User: The target is a bacterial DUF2187 family protein.

Target sequence: EILIRREGTTMPEEQPTPPPPVEVGAIVKINAGEDKGEEAKVIAVYTNSVAVELNKMQKNGTLARTVLSHKEYSKK

Starting nanobody, numbered sequentially rather than by an antibody scheme: QVQLQESGGGLVAAGGSLRLSCAASGNTFSRYDFGWYRQAPGKERELVASITTGGSTLYADSVKGRFTISRDNAKNTVYLAMASLKPEDTAVYYCAAGKLLEGDIPMDFEGAYDYWGQGTQVTVSS

Co-folded model of the target and the binder:
């Protein structure tokens, strides 16, 4: 009487936060904006966006960074 | 989801101090990065300060040394302490939040924040 059906009936909710669509450190291809076609490394992941770092040096000596929605890049 | 409500704005003399509060309702406050933005008449909205879930901060150059962002996870509130206020600090100040899944990089791009408050007016008289 366990009750396997109870566990199936009481569907455990997954974590309230969905799994990230991409992990920090992943390389993605940018599909929109001025950097379209470039590759970038994910440095932070938000529910609806990622922050990425491009291999593109700015004049101030730091690498360029931007934020992309999850529709604006593709996984490699 | 989170809802944000700013408070603490008002009129203050130049050189004065003010503390803004951003109360967040909803669950999982500790998983959000927060930012304070401001928009003066005729100007684009700009970052003032941001703070990550881990407490790392970023400040606009124009406010460094005068403003301090902080968060209190027990009270679900983000603060912006403003000191040495100048007339150019006059603006509507907005609290913004983005739910962080991974990472700890404070951001100065509005696109990281999905939730925004209604704003609170700060006016600094000369």
């Amino acid at each position: 009487e366990i009750l396997i059906r109870r566990e199936g009936t009481t569907m455990p909710e997954e974590q309230p936060t969905p799994p990230p669509p991409v992990e920090v450190g992943a390389i993605v291809k940018i599909n929109a904006g001025e950097d379209k076609g470039e590759e970038a490394k994910v440095i932070a992941v938000y529910t609806n966006s990622v922050a990425v770092e491009l291999n593109k040096m700015q004049k101030n000596g730091t690498l360029a960074r931007t934020v992309l929605s999850h529709k604006e890049y593709s996984k490699k | 989801q989170v809802q944000l409500q700013e408070s603490g704005g008002g009129l203050v003399a130049a050189g004065g101090s003010l503390r803004l509060s951003c109360a967040a309702s909803g669950n999982t406050f500790s998983r959000y990065d927060f930012g304070w933005y401001r928009q003066a008449p005729g100007k684009e909205r700009e970052l003032v300060a941001s703070i990550t879930t881990g407490g790392s901060t970023l400040y606009a150059d124009s406010v460094k040394g005068r403003f301090t962002i902080s968060r209190d996870n027990a009270k679900n509130t983000v603060y912006l302490a403003m000191a040495s206020l100048k007339p150019e600090d006059t603006a509507v100040y907005y609290c913004a939040a983005g739910k962080l899944l991974e990472g700890d990089i404070p951001m100065d791009f509005e696109g990281a924040y999905d939730y925004w408050g209604q704003g609170t007016q700060v006016t600094v008289s000369s």

All structures and binding effects here are predictions from modelled interfaces, not measurements.

Is binding better after L101→T in the binder?

Reply: No, it is predicted to be worse. L101, in CDR3, nestles against target P20, V45, Y46 and T47, and its backbone hydrogen-bonds to V45. The variant has no reliable pose, but shorter, more polar threonine probably covers this largely hydrophobic patch less well.

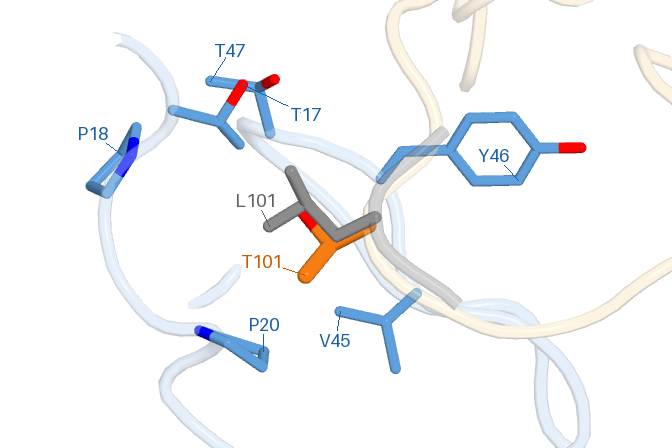
L101→T overlaid on the earlier pose near target P20, V45, Y46 and T47, with the old side chain gray, the new one orange and target residues blue. The close-ups each come from a single predicted structure, whose polar contacts are dashed; a bond that most other predictions lack is treated as absent in the text.

User: Do R31→W and G98→E together strengthen or weaken the complex?

Reply: They weaken it, in the prediction. R31 in CDR1 only grazes target T17, and G98 in CDR3 only grazes target Y46. The variant cannot be placed with confidence, and the effects of the added ring and the altered charges cannot be separated.

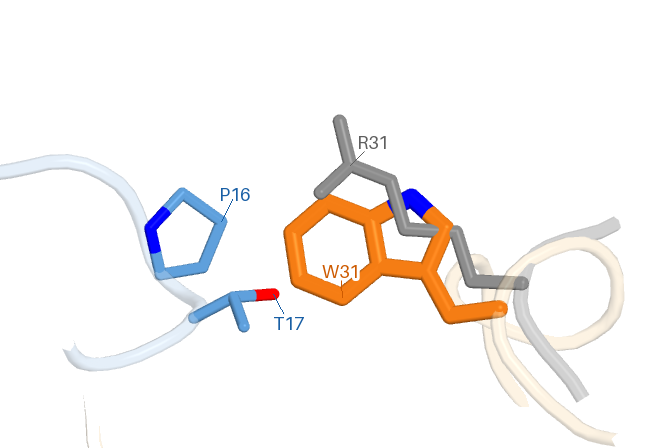
R31→W overlaid on the earlier pose near target P16 and T17.

User: Does the A112→E variant bind more tightly or more loosely than the working design?

Reply: More loosely, as modelled. The methyl group of A112, in CDR3, rests on target Y46. The new pose is uncertain, though a long, charged side chain may be hard to fit against that ring.

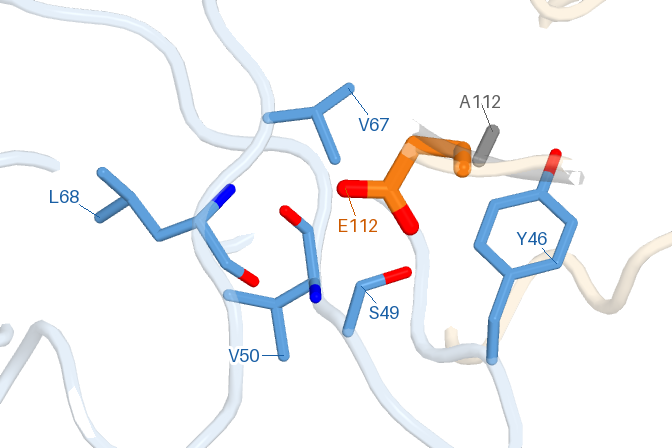
A112→E overlaid on the earlier pose near target Y46, S49 and V67.

User: How does D114→Q change binding?

Reply: It erodes predicted binding. D114, late in CDR3, touches target N48 and hydrogen-bonds to it. Glutamine can form hydrogen bonds too, but is longer and neutral. No dependable pose emerges, so a poorer match to N48 is only an inference.

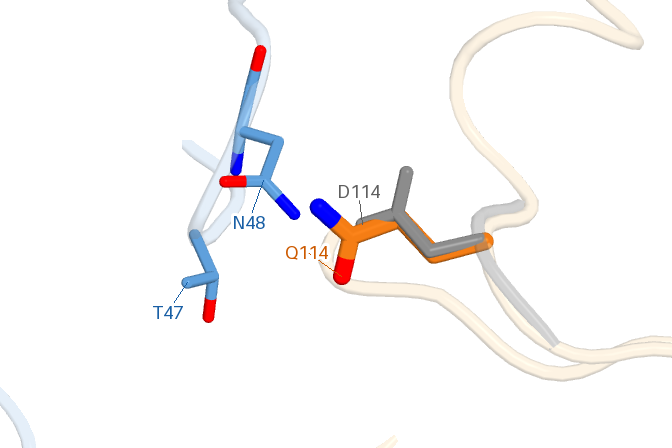
D114→Q overlaid on the earlier pose near target T47 and N48.

User: Does A112→W reduce binding?

Reply: Yes, it is expected to. Tryptophan replaces alanine's small contact on target Y46 with a large ring, and the binder's placement becomes uncertain. Since glutamate also loses here, limited room is a plausible explanation.

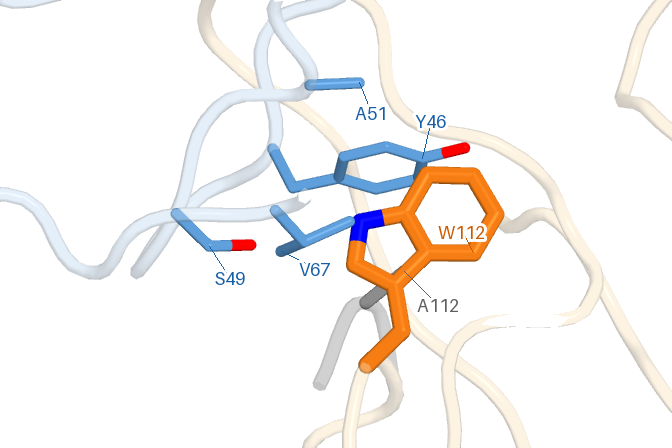
A112→W overlaid on the earlier pose near target Y46, S49, A51 and V67.

User: Does D114→T impair binding?

Reply: Yes, modelled binding is impaired, again without a trustworthy pose. Both a longer and a branched neutral residue fall short, suggesting that aspartate's charge or shape suits the hydrogen bond to target N48. The starting sequence remains the working design.

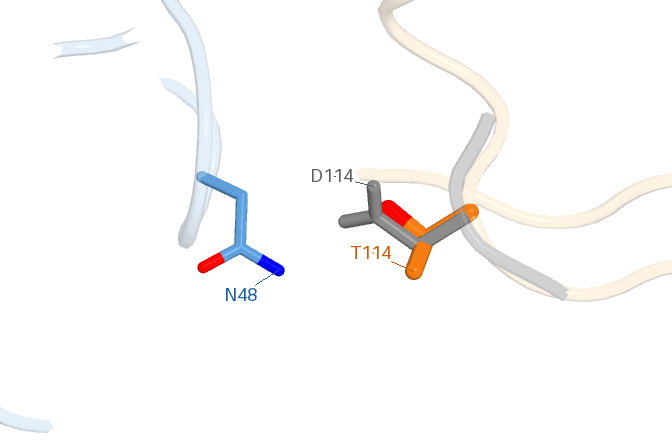
D114→T overlaid on the earlier pose near target N48.

User: Is binding better after I105→T?

Reply: Better, yes, by prediction. In CDR3, I105 leans on target I43, whereas threonine hydrogen-bonds to target R65. The pose shifts, bringing binder A112 onto target V67 and breaking the hydrogen bond from binder K99 to target T17. The gain may come from the new polar contact or from the repositioning. T105 enters the working design.

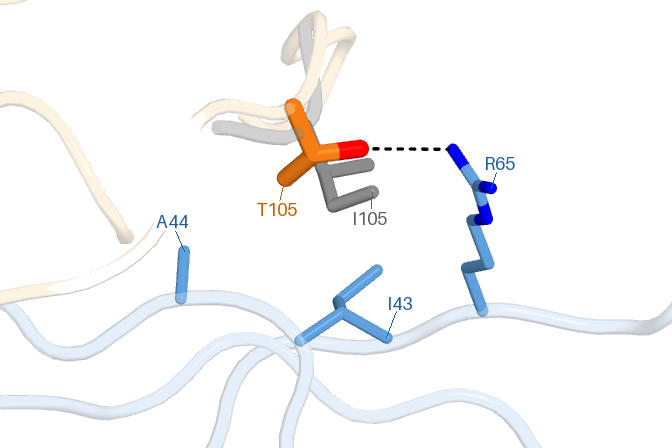
I105→T near target I43, A44 and R65, with the old binder overlaid on the new pose.

User: Does E102→Y strengthen or weaken the complex?

Reply: The modelled complex weakens. E102, in CDR3, lies against target E23, V24 and V45 and hydrogen-bonds to the V24 backbone. In a shifted pose, tyrosine keeps the backbone bond to V45 and touches P20 and V45, but leaves E23 and V24. Losing that hold apparently outweighs any relief from removing a negative charge beside E23.

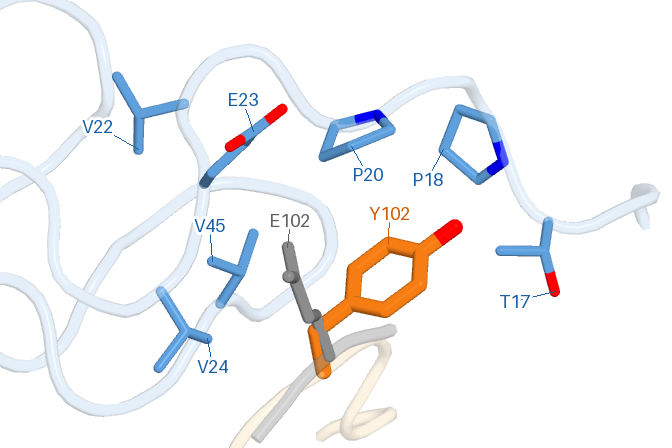
E102→Y near target P20, E23, V24 and V45.

User: Does the G98→V variant bind more tightly or more loosely than the working design?

Reply: More tightly, according to the prediction. Glycine hardly reaches target Y46, while valine sits against it. The pose moves, and D33 in the binder's CDR1 loses its packing and hydrogen bond with Y46. A compact hydrophobic contact on the ring seems worth that trade, so V98 is carried forward.

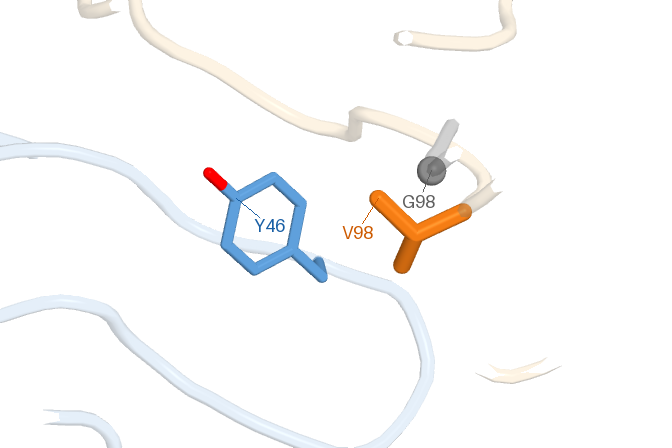
G98→V near target Y46.

User: Briefly, what does V98→F do to binding?

Reply: It sharply erodes computed binding. Phenylalanine still meets target Y46, but the binder shifts. Its T105 gains a hydrogen bond to Y46, and its P106 reaches target I43 and R65. Meanwhile binder L101, T105 and M107 come off target P20, I43 and Y46, respectively. The ring is probably too bulky to preserve the surrounding fit.

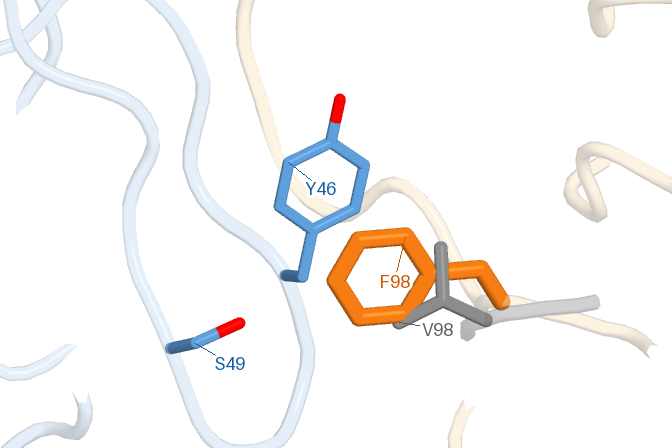
V98→F near target Y46 and S49.

User: Does D114→P reduce binding?

Reply: Yes, the predicted reduction is large, and no convincing pose is found. Proline's side chain cannot replace aspartate's hydrogen bond to target N48, and its constrained backbone may also distort CDR3.

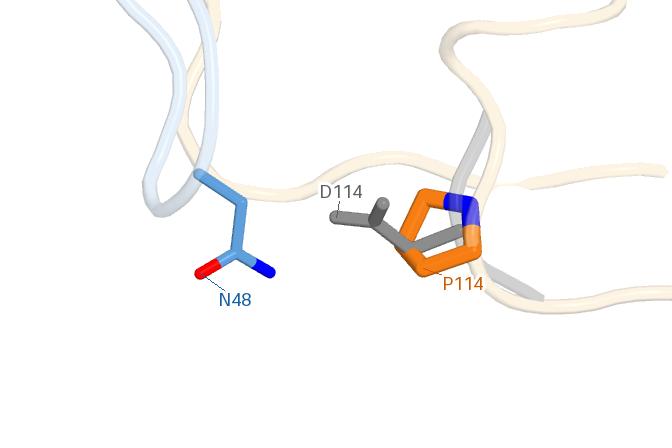
D114→P overlaid on the earlier pose near target N48.

User: Do K99→L and F109→W together impair binding?

Reply: Yes, they are predicted to. Both lie in CDR3. Leucine keeps lysine's backbone hydrogen bond to target T47, and tryptophan covers target R65, T66 and V67 as phenylalanine does. The backbone of binder T105 even gains a hydrogen bond to target Y46. These contacts do not explain the decline, and neither mutation can be singled out.

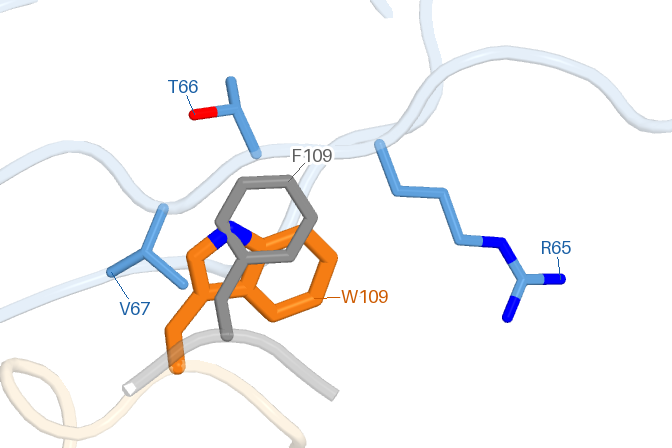
F109→W near target R65, T66 and V67.

User: Is binding better after K99→Y with T105→I?

Reply: Yes, modelled binding improves. Y99 keeps the backbone bond to target T47 and adds a hydrogen bond to target T17. T105 by now rests on target I43, and the restored isoleucine touches both I43 and A44, a nonpolar surface that plausibly suits it. Either mutation could be responsible, and both join the working design.

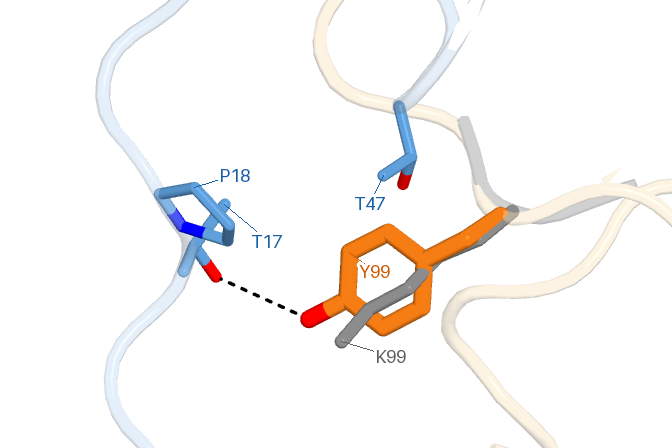
K99→Y near target T17, P18 and T47.

User: Do L101→V and A112→F strengthen or weaken the complex?

Reply: They weaken it greatly in the prediction. Valine retains target P20, V45 and Y46 and the backbone bond to V45, but loses leucine's contacts with P18 and T47. F112 adds target Y46 to alanine's contact with V67. Shorter reach at 101 and crowding at 112 would each fit earlier variants, but their shares are unknown.

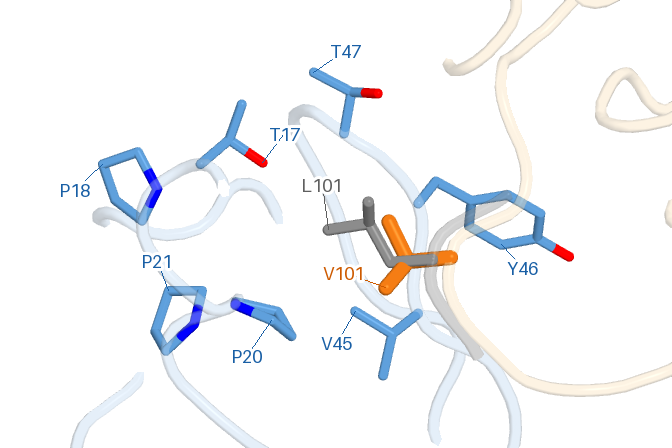
L101→V near target P18, P20, V45, Y46 and T47.

User: Does the G103→S variant bind more tightly or more loosely than the working design?

Reply: Much more loosely, as computed. G103, in CDR3, only skims target V24, I43 and A44. Serine hydrogen-bonds to the I43 backbone and touches A44, while binder I105 loses A44 and binder M107 gains target V67. The contacts hardly account for so large a drop. The loop may need a backbone shape that glycine adopts more easily.

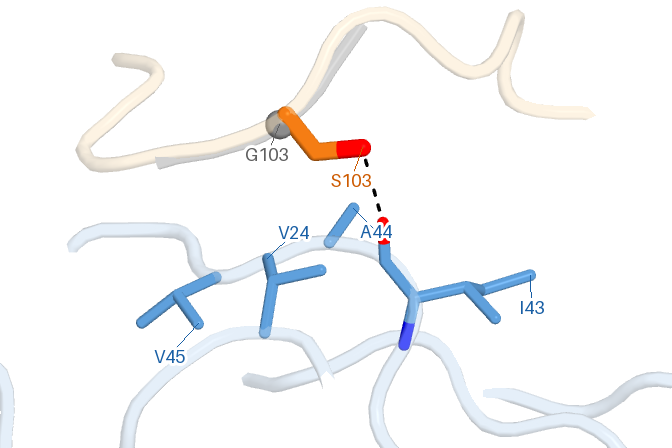
G103→S near target V24, I43 and A44.

User: How does E102→Y change binding in the current working design?

Reply: It erodes predicted binding severely. Tyrosine keeps its packing and backbone bond with target V45, but again gives up E23, V24 and the hydrogen bond to the V24 backbone. Binder L101 also slips off target P20. Losses in both backgrounds suggest that glutamate anchors this part of the loop.

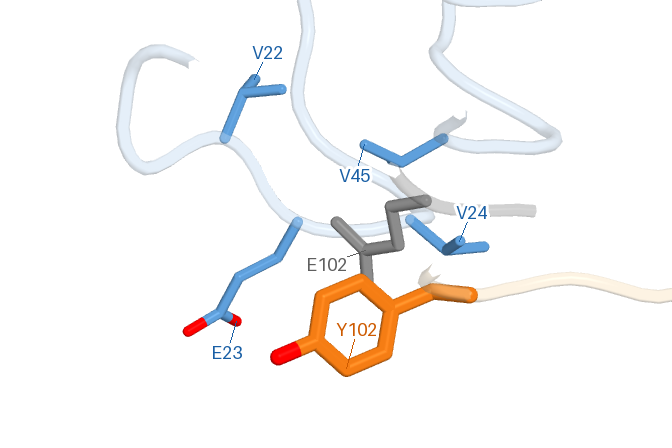
E102→Y near target E23, V24 and V45.

User: Does F109→L reduce binding?

Reply: No, it is predicted to increase it. Leucine lies on target R65, T66 and V67, just as phenylalanine does, while binder I105 loses target A44 and binder M107 loses target Y46. The gain is not evident from the contacts, though a smaller, more flexible side chain may settle more comfortably here. L109 is kept.

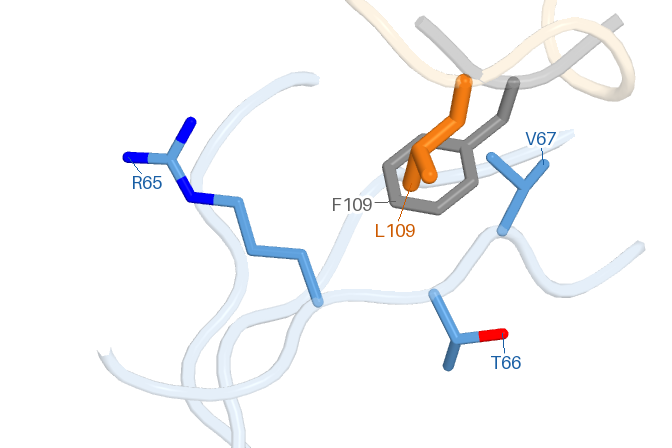
F109→L near target R65, T66 and V67.

User: Do D33→G and A112→G together impair binding?

Reply: Yes, heavily, in the model. D33 only brushes target Y46, and G33 makes no lasting contact. Without alanine's methyl group on target V67, G112 merely grazes S49 and V67, and the pose shifts. Lost packing or looser loops could be the cause, but neither mutation is tested alone.

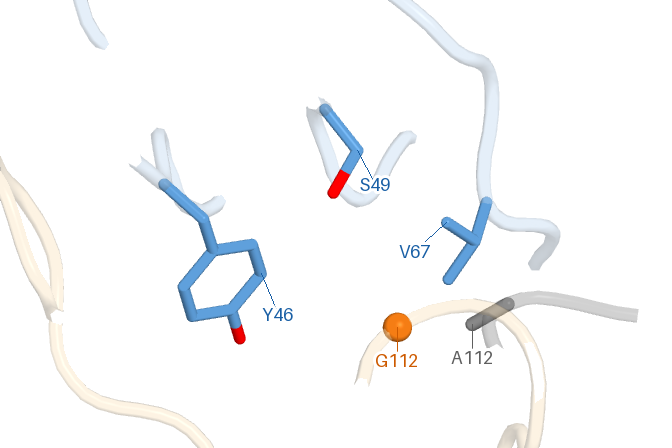
A112→G near target Y46, S49 and V67.

User: Is binding better after G103→S with I105→F?

Reply: No, it is expected to be worse. Serine again hydrogen-bonds to the backbone of target I43 and touches A44. Phenylalanine extends isoleucine's contact with I43 to target R65, and binder L101 gains target P18. The added contacts do not explain the loss. Serine's earlier result makes it a suspect, but phenylalanine's own effect is unresolved.

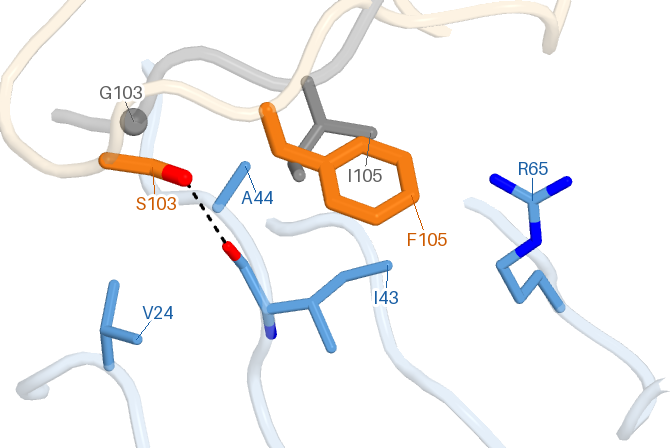
G103→S and I105→F near target V24, I43, A44 and R65.

User: Which design is best overall?

Reply: The one carrying G98→V, K99→Y and F109→L, with position 105 back at isoleucine. It has a confidently modelled interface and is predicted to bind far better than the start.

Final sequence: QVQLQESGGGLVAAGGSLRLSCAASGNTFSRYDFGWYRQAPGKERELVASITTGGSTLYADSVKGRFTISRDNAKNTVYLAMASLKPEDTAVYYCAAVYLLEGDIPMDLEGAYDYWGQGTQVTVSS

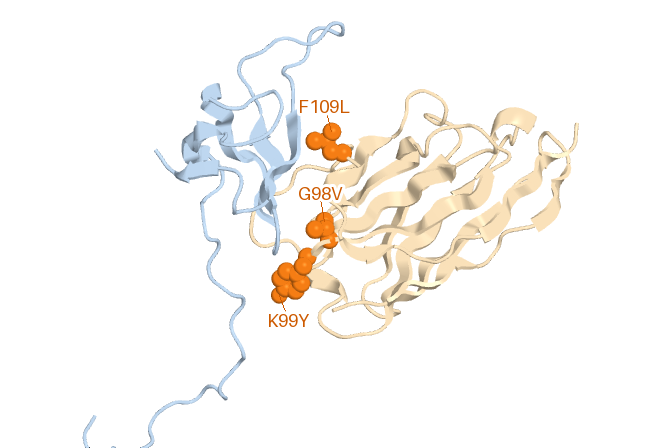
The final complex, with the target pale blue, the binder pale orange and side chains that differ from the start as orange spheres.

User: What does this target want from a binder?

Reply: The predictions favor a CDR3 laid along target residues 43 to 47, held by backbone hydrogen bonds from binder 101 and 102 to V45 and from binder 99 to T47.

Around these, they favor moderately sized hydrophobic side chains. Binder V98 and L100 meet target Y46, and L101 spans P20 and V45 to T47. Binder I105 rests on target I43, M107 on A51, L109 on R65 to V67, and the small A112 on V67. L100 and M107 are never varied, and threonine at 105 is favored in an earlier pose.

The preferred polar anchors are binder E102, bonding to the target V24 backbone, and D114, bonding to target N48. Tyrosine at 99 belongs to an improving pair, although its bond to target T17 is absent from the final model.

The predictions argue against shortening L101, replacing either acidic anchor, putting serine in place of G103, or placing phenylalanine at 98 or a large residue at 112. Extra bulk or an extra hydrogen bond often comes with weaker predicted binding, so compact side chains that preserve the loop's fit are favored.